# A Nanobody Against an Mrr Domain-Containing Protein: Mutations at the Modelled Interface

## Target and starting design

The target was the restriction endonuclease type IV Mrr domain-containing protein from Spirosomataceae; the sequence used may be only one domain of it. The binder was a nanobody, a single antibody domain that meets its target mainly through three loops, CDR1, CDR2 and CDR3. Every structure and every ranking reported here was computed; none of it was measured at the bench.

Target sequence: MDKTKHIEKTIAWAQKNGFDNIKADIEGYDQPFAYERAADQQKFTPDVTGVSYSKKCFFEVTLKALDSQNSITKLTLLNELAKIKNSRLYLMAPTGNLKYAKEILETASLTNAEVVRI

Starting nanobody sequence: QVQLVESGGGLVQAGGSLRLSCAASESLDNLLLMGWFRQAPGPEREFVATILPGFGPTYYRNSVKGRFTISRDNAKNTVYLQMNNMKPEDTAVYYCAARRFSNPGSKGGYQYWGQGTQVTVSS

Backbone model:
Amino acid sequence: MDKTKHIEKTIAWAQKNGFDNIKADIEGYDQPFAYERAADQQKFTPDVTGVSYSKKCFFEVTLKALDSQNSITKLTLLNELAKIKNSRLYLMAPTGNLKYAKEILETASLTNAEVVRI
Amino acid sequence: QVQLVESGGGLVQAGGSLRLSCAASESLDNLLLMGWFRQAPGPEREFVATILPGFGPTYYRNSVKGRFTISRDNAKNTVYLQMNNMKPEDTAVYYCAARRFSNPGSKGGYQYWGQGTQVTVSS
């Protein structure tokens, strides 16, 4: 499933909500910093990052159809990075994915995250 | 279960250096977080440093930034705390701690702890 249109909506949401220095994992934007897993060199690139009050926040398009161990690992990684940096992870839920995003928030114990409908 | 074995504690003069080691009983790639905490006389352990050992990022308590460095050796399943320019207020029992990746029903925080190693900084 292609995230491109949802990432574009996420960028727009972040801009409207006062985030600047927007980076996004789509063509035409500066790419977010990619986190590399040492064991297998798997790269985890946040879908979008933006800065509010000098704190980098993460925005992840959250789709039930793309649920996997790697997607859960990514969300867990970004949640802990946000927690350590005293910032936030936003789970961006398009139509039909709100319930899934809320379920993941609970089942993966993403205590530094919140769900945003897009 | 993850077992953590600490070593390297001891007595050091103010301004001196000491390196703590924490060997994990399994691959660091299975651990979301490894960190060091310390406890001086008193009820609470305080955060010192943490690393995401599968990924590399590190974080420090403000009072130790620039003096302490947490690092990893994934081949040895070991995390280190290099403590430089030590001060008497660094005197404490130092604990290694670890957290596995979250699964359904897991709460945050550190799940596994070492036995502690005494660090004493004399004037």

Residues were numbered sequentially along each chain, so the nanobody numbers do not follow an antibody numbering scheme.

In the starting model, the nanobody sat against a helical surface of the target and an adjoining strand and loop. CDR2 supplied much of the contact. Its F55 lay among target residues Y35, E36, R37, F44 and L77, while L52, P57 and Y59 met L81, with P57 also reaching Y35 and Y59 reaching I84 and K85. The backbone of G54 hydrogen-bonded to the backbone of target A38. From CDR1, D29 rested against A39 and L32 against T76 and E80. From CDR3, F101 met T73, the S102 side chain hydrogen-bonded to the backbone of A108, and the S106 backbone hydrogen-bonded to S109.

Each variant below was compared with the parent sequence, meaning the best-ranked design at that point. A variant replaced the parent only if it ranked better.

## D29→S / G105→S

This variant changed one residue in CDR1 and one in CDR3. In the parent sequence, D29 lay against target A39, and G105 made only light contact with T107. The double variant ranked worse, and the parent was retained. The model did not place either new serine reliably, so no replacement contacts could be read. Serine is smaller than aspartate and uncharged, which may have weakened the CDR1 contact, but the two mutations were not separated.

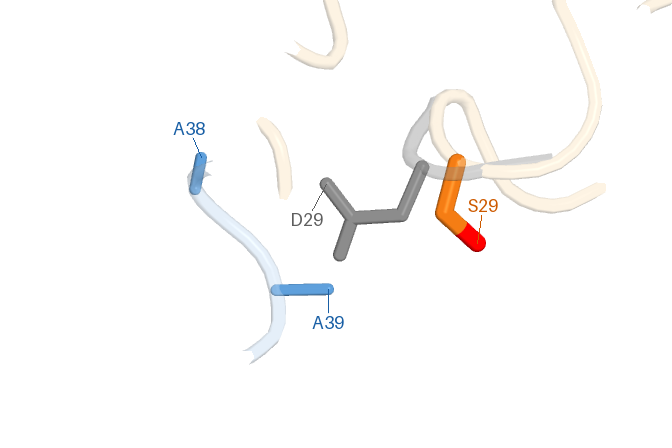
Close-up of D29→S with target residues A38 and A39; the old side chain is gray, the new one orange and the target blue. Only one of the repeated predictions is pictured each time, with dashes for its possible hydrogen bonds; the description keeps to bonds found in a majority of the models.

## L32→Y / S106→A

L32, in CDR1, contacted T76 and E80 on a target helix. S106, in CDR3, used its backbone to hydrogen-bond to S109. With both residues replaced, the complex was predicted to be destabilized, and the parent sequence stood. The position of neither Y32 nor A106 could be trusted in the model. Tyrosine is larger and more polar than leucine, so it may have fitted poorly where L32 had been, although the S106 mutation could also have contributed.

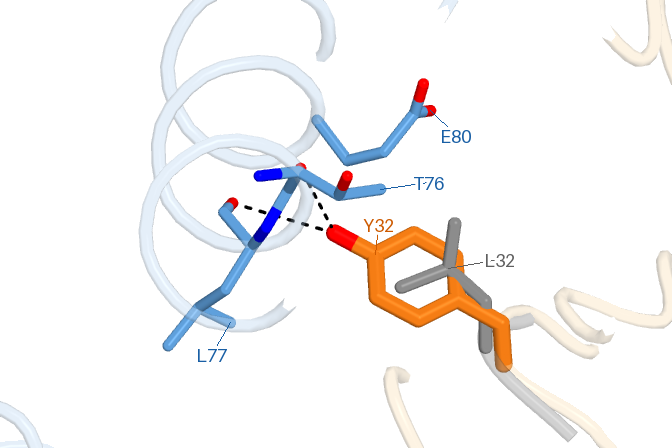
Close-up of L32→Y with target residues T76, L77 and E80.

## G54→E / S102→T

The CDR2 residue G54 formed a backbone-to-backbone hydrogen bond with target A38. In CDR3, the side chain of S102 hydrogen-bonded to the backbone of A108. The variant carrying glutamate and threonine showed a predicted loss, leaving the parent unchanged. Neither new residue had a dependable placement. Glycine has no side chain, and the bulk added at position 54 may have hindered the close approach to A38; the pairing with S102→T keeps this tentative.

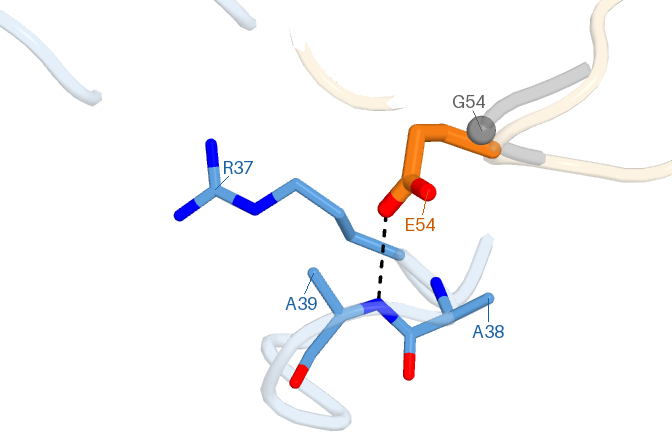
Close-up of G54→E with target residues R37, A38 and A39.

## G54→R / Y59→Q

Both mutations fell in CDR2. G54 still held its backbone hydrogen bond to A38, while the ring of Y59 lay against L81, I84 and K85. This variant ranked far worse than the parent sequence, which was kept. No trustworthy contacts emerged for R54 or Q59. Two changes could plausibly have hurt: a long side chain where there had been none, and the loss of an aromatic ring beside L81 and I84. The result does not apportion the blame.

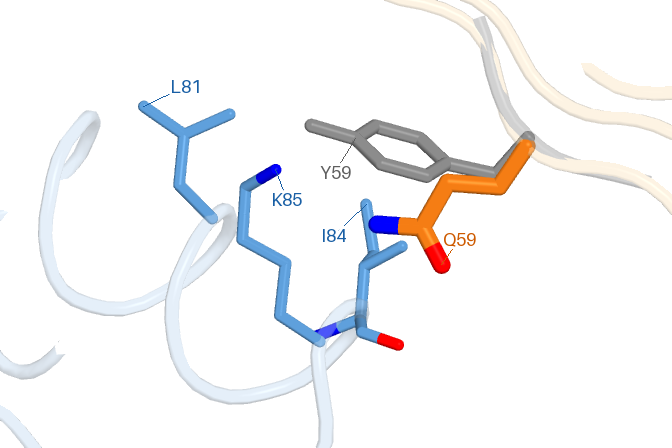
Close-up of Y59→Q, with the variant laid onto the earlier design's pose and target residues L81, I84 and K85 drawn.

## N103→D / P104→T

These neighbors in CDR3 each made only slight contact with target T107. Replacing them left the ranking essentially level, so the parent sequence was not replaced. D103 had no lasting contact with the target, and T104 kept the same light touch on T107. With so little contact at stake in the first place, a small effect was perhaps to be expected.

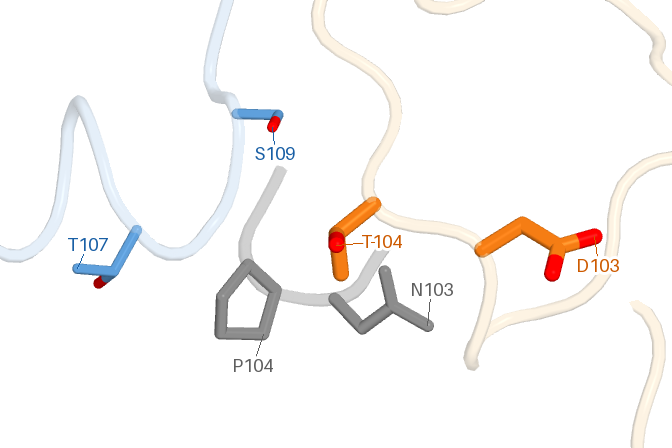
Close-up of P104→T and N103→D, with the old binder laid onto the new pose and target residues T107 and S109 drawn.

## G54→Y / S106→G

Here the CDR2 glycine bonded to A38 became tyrosine, and the CDR3 serine whose backbone bonded to S109 became glycine. A large predicted loss followed, and the parent sequence remained in place. The modelled positions of Y54 and G106 were too uncertain to interpret. A bulky ring at position 54 may have crowded the contact with A38, though the change at S106 was made at the same time.

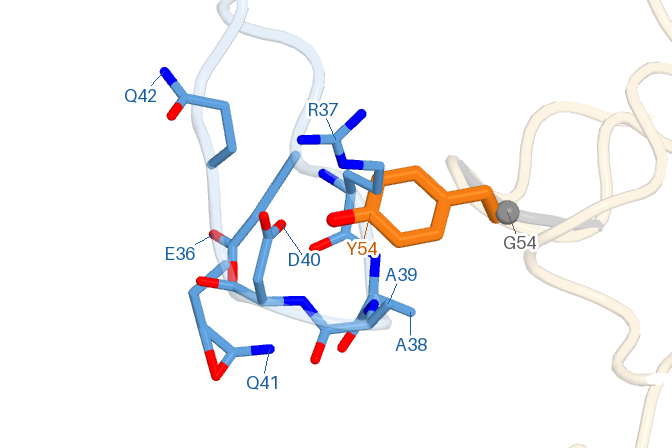
Close-up of G54→Y, with the variant laid onto the earlier design's pose and target residues E36, R37, A38, A39, D40, Q41 and Q42 drawn.

## F101→W

F101, in CDR3, contacted T73 on a target helix. The single mutation to tryptophan was predicted to stabilize the complex by a large margin, and the variant became the new parent sequence. W101 kept the contact with T73 and added T76 and L77. Elsewhere in CDR3, the backbone of G108 gained a hydrogen bond to target K83. Tryptophan's larger aromatic surface probably accounted for the wider contact along the helix.

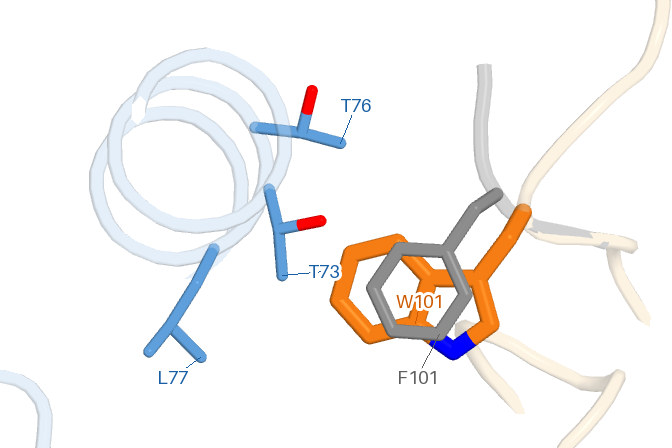
Close-up of F101→W with target residues T73, T76 and L77.

## L32→P / S106→Q

In the parent sequence, now carrying W101, L32 still met T76 and E80, and the S106 backbone still bonded to S109. Replacing both residues dropped the variant far down the ranking, and the parent was carried on. Neither P32 nor Q106 could be located with confidence. Proline is smaller than leucine and may have filled the CDR1 contact less well, but the paired mutation prevents a firm assignment.

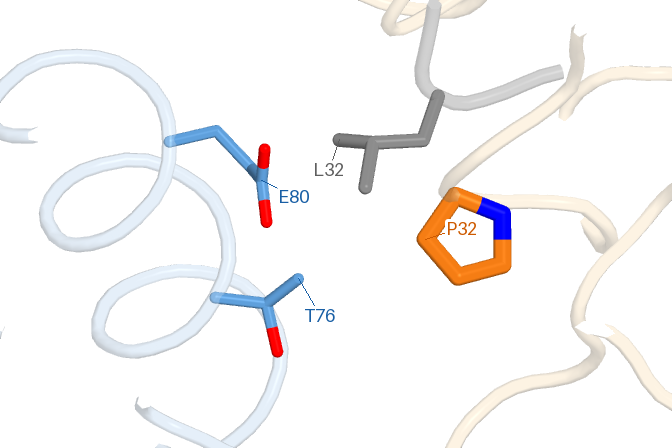
Close-up of L32→P with target residues T76 and E80.

## G54→N

This variant tested the CDR2 glycine alone. G54 had kept its backbone hydrogen bond to the backbone of A38. Asparagine ranked far worse, so the parent sequence was unchanged. The model gave no reliable account of what N54 touched. Because nothing else was altered, the predicted loss belonged to this mutation; even a moderately sized side chain may have been too much beside A38.

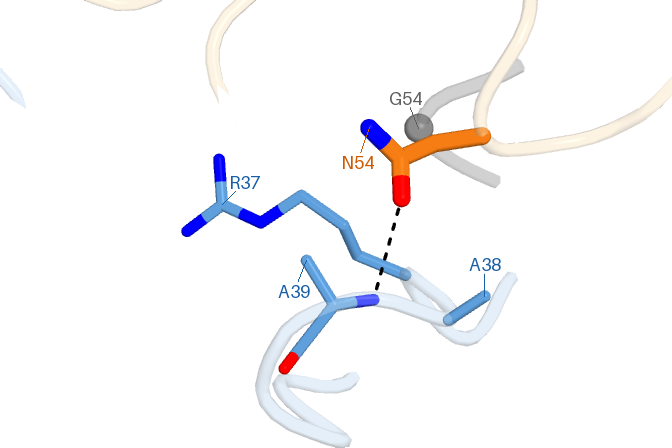
Close-up of G54→N with target residues R37, A38 and A39.

## L32→A

L32 was next changed by itself, from a leucine touching T76 and E80 to alanine. The variant was predicted to destabilize the complex strongly, and the parent sequence was retained. A32 had no well-defined placement. Alanine is nonpolar but much smaller, so the likely cost was the hydrophobic surface that leucine had offered to the helix.

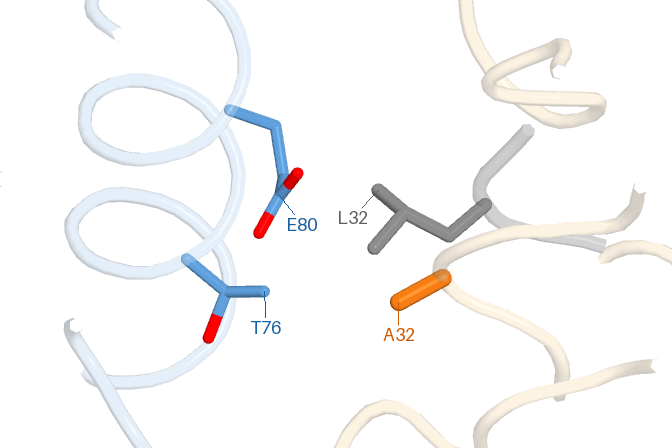
Close-up of L32→A with target residues T76 and E80.

## L32→F

The same CDR1 leucine, with the same contacts to T76 and E80, was then replaced by phenylalanine. Again the variant ranked far worse, and the parent sequence held. F32 was not confidently positioned. Phenylalanine is also hydrophobic but larger than leucine, which suggests that hydrophobic character alone was insufficient and that side-chain size mattered here.

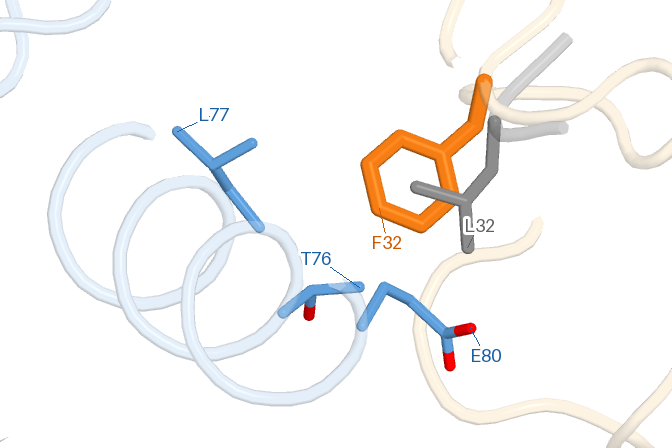
Close-up of L32→F with target residues T76, L77 and E80.

## G56→S / S102→G

G56, in CDR2, had no lasting contact with the target. Nor did S102 in the current parent sequence, where its earlier bond to A108 was no longer seen. The double variant ranked lower, and the parent was kept. S56 and G102 likewise made no stable contact. Around them, Y59 registered a contact with L81, while L32 lost its contact with T76. That loss may have contributed, but the contacts do not show which mutation was responsible.

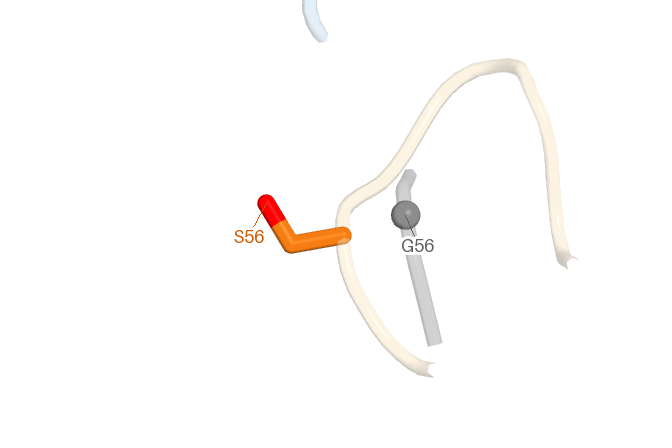
Close-up of G56→S, where no target residue was close enough to be drawn.

## S102→F

The CDR3 residue S102, still without a lasting target contact, was replaced by phenylalanine alone. This brought a predicted gain, and the variant became the parent sequence, now with W101 and F102. F102 itself showed no stable contact in this model, so the listed contacts do not explain the improvement.

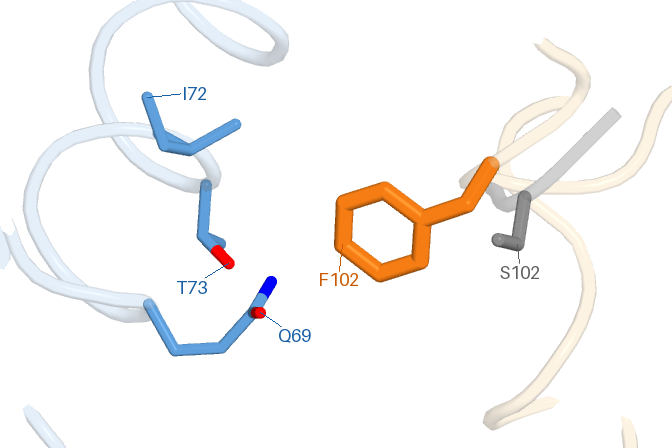
Close-up of S102→F with target residues Q69, I72 and T73.

## G56→N

G56, which made no lasting contact of its own, was changed singly to asparagine. The variant fell far below the parent sequence, which stayed as it was. Yet several contacts appeared: N56 touched target F33, binder L33 reached I84, and binder R99 met E80 and formed a salt bridge with it. In exchange, P57 lost L81 and W101 lost T76. The new contacts evidently did not compensate in the prediction, possibly because hydrophobic contact was given up at P57 and W101.

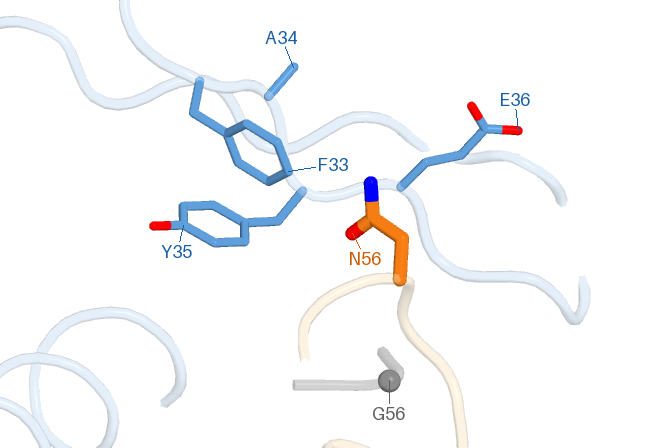
Close-up of G56→N with target residues F33, A34, Y35 and E36.

## L52→Y / F102→L

In the parent sequence, the CDR2 residue L52 lightly touched L77, L81 and I84, while F102 in CDR3 had no lasting contact. Exchanging both produced a large predicted loss, and the parent was retained. No dependable contacts could be assigned to Y52 or L102. Tyrosine is bulkier and more polar than leucine, which may have suited the surface around L81 and I84 poorly, but the loss of the ring at position 102 could have mattered too.

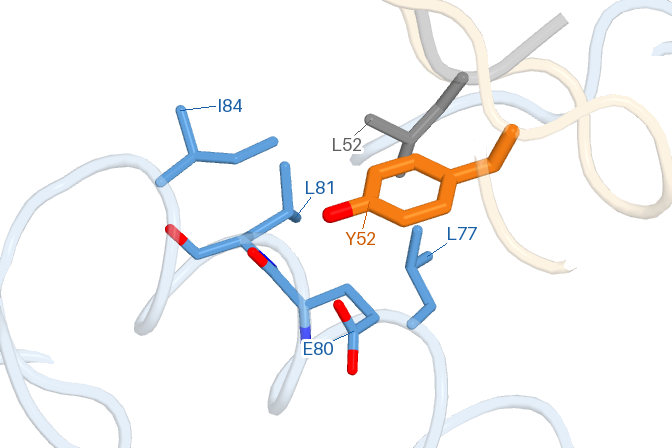
Close-up of L52→Y with target residues L77, E80, L81 and I84.

## T50→V / Y59→F

Both residues belonged to CDR2. T50 grazed I84, and Y59 contacted L81, I84 and K85. The variant ranked better and replaced the parent sequence. F59 preserved all three of its predecessor's contacts, whereas V50 had no stable one. L32 lost its contact with T76, and the S106 backbone lost its hydrogen bond to S109, so the contact record alone does not account for the gain. Removing the tyrosine hydroxyl left a less polar ring beside L81 and I84, which may have helped; the contribution of T50→V remains unknown.

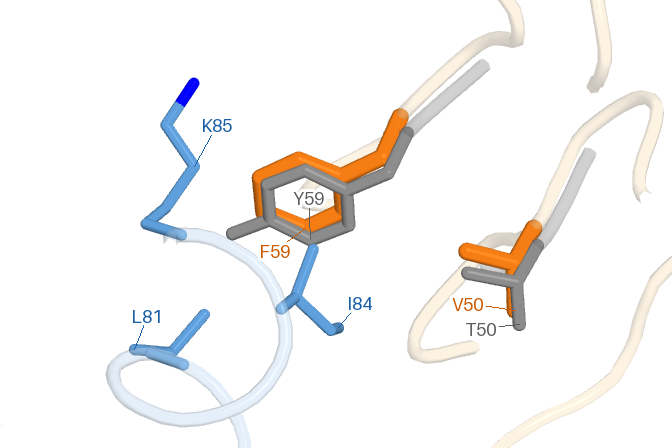
Close-up of Y59→F and T50→V with target residues L81, I84 and K85.

## N103→T / G105→E

In the current parent sequence, N103 and G105 in CDR3 each brushed against target S109. The variant with threonine and glutamate was predicted to stabilize the complex further and became the new parent sequence. T103 had no lasting contact, but E105 lay against K83, formed a salt bridge with it and hydrogen-bonded to T111. F102 also gained contacts with I72 and T73. The opposite charges of E105 and K83 offer a likely reason for the gain, although the two mutations were tested together.

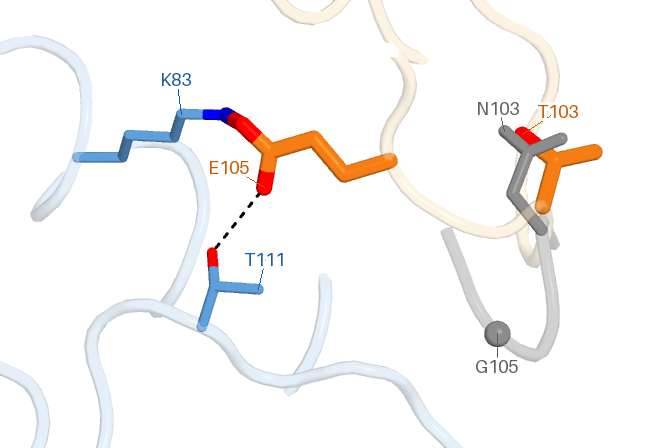
Close-up of G105→E and N103→T, with the old binder laid onto the new pose and target residues K83 and T111 drawn.

## Final design

The last variant was the best overall. It carried T50→V, Y59→F, F101→W, S102→F, N103→T and G105→E, and it ranked far better than the starting design, with a confidently predicted interface.

Final nanobody sequence: QVQLVESGGGLVQAGGSLRLSCAASESLDNLLLMGWFRQAPGPEREFVAVILPGFGPTFYRNSVKGRFTISRDNAKNTVYLQMNNMKPEDTAVYYCAARRWFTPESKGGYQYWGQGTQVTVSS

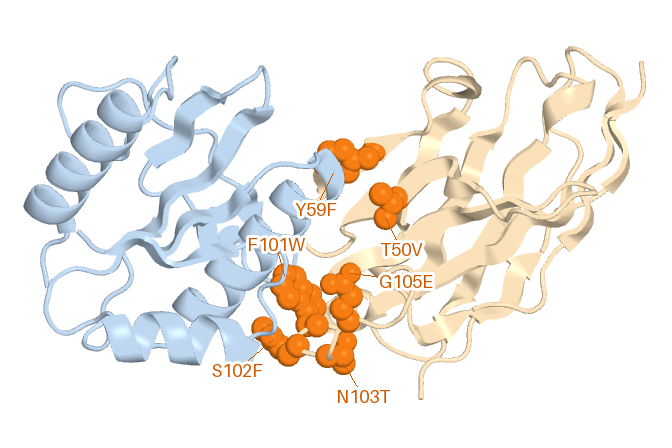
The whole final complex, with the target pale blue, the binder pale orange and the side chains that differ from the start shown as orange spheres.

## What this target wants from a binder

The predictions favored a broad hydrophobic and aromatic surface against the target helix, supported by well-placed charge. In the final model, W101 covered T73, T76 and L77, and F102 covered I72, T73 and T76. Tryptophan at 101 and phenylalanine at 102 each improved the ranking when tested alone, though the benefit of F102 appeared before its contacts did.

In CDR2, F55 remained among Y35, E36, R37, F44 and L77, and P57 stayed against Y35; neither was mutated, so their importance is inferred from contact alone. An aromatic residue at 59 looked suitable beside L81, I84 and K85: phenylalanine was part of a gain and glutamine part of a large loss, but both came with other mutations. Leucine at 52 was likewise favored over tyrosine only in a paired test.

Two positions appeared intolerant. Glycine at 54, bonded through its backbone to A38, was worse in every replacement tried, including asparagine alone. Leucine at 32 was also best left alone: alanine and phenylalanine each failed singly, and tyrosine and proline failed in pairs. G56 deserves similar caution, since asparagine alone ranked far worse despite making new contacts.

For charge, the predictions favored an acidic residue at 105 to meet K83, and the final model also paired binder R99 with E80, although R99 lay close to the like-charged K83. The backbone bond from S106 to S109 seemed dispensable, as it was lost in a variant that ranked better. Overall, the predictions favor enlarging aromatic contact from CDR3, matching charge at K83 and E80, and avoiding added side chains at G54 or a change of size at L32.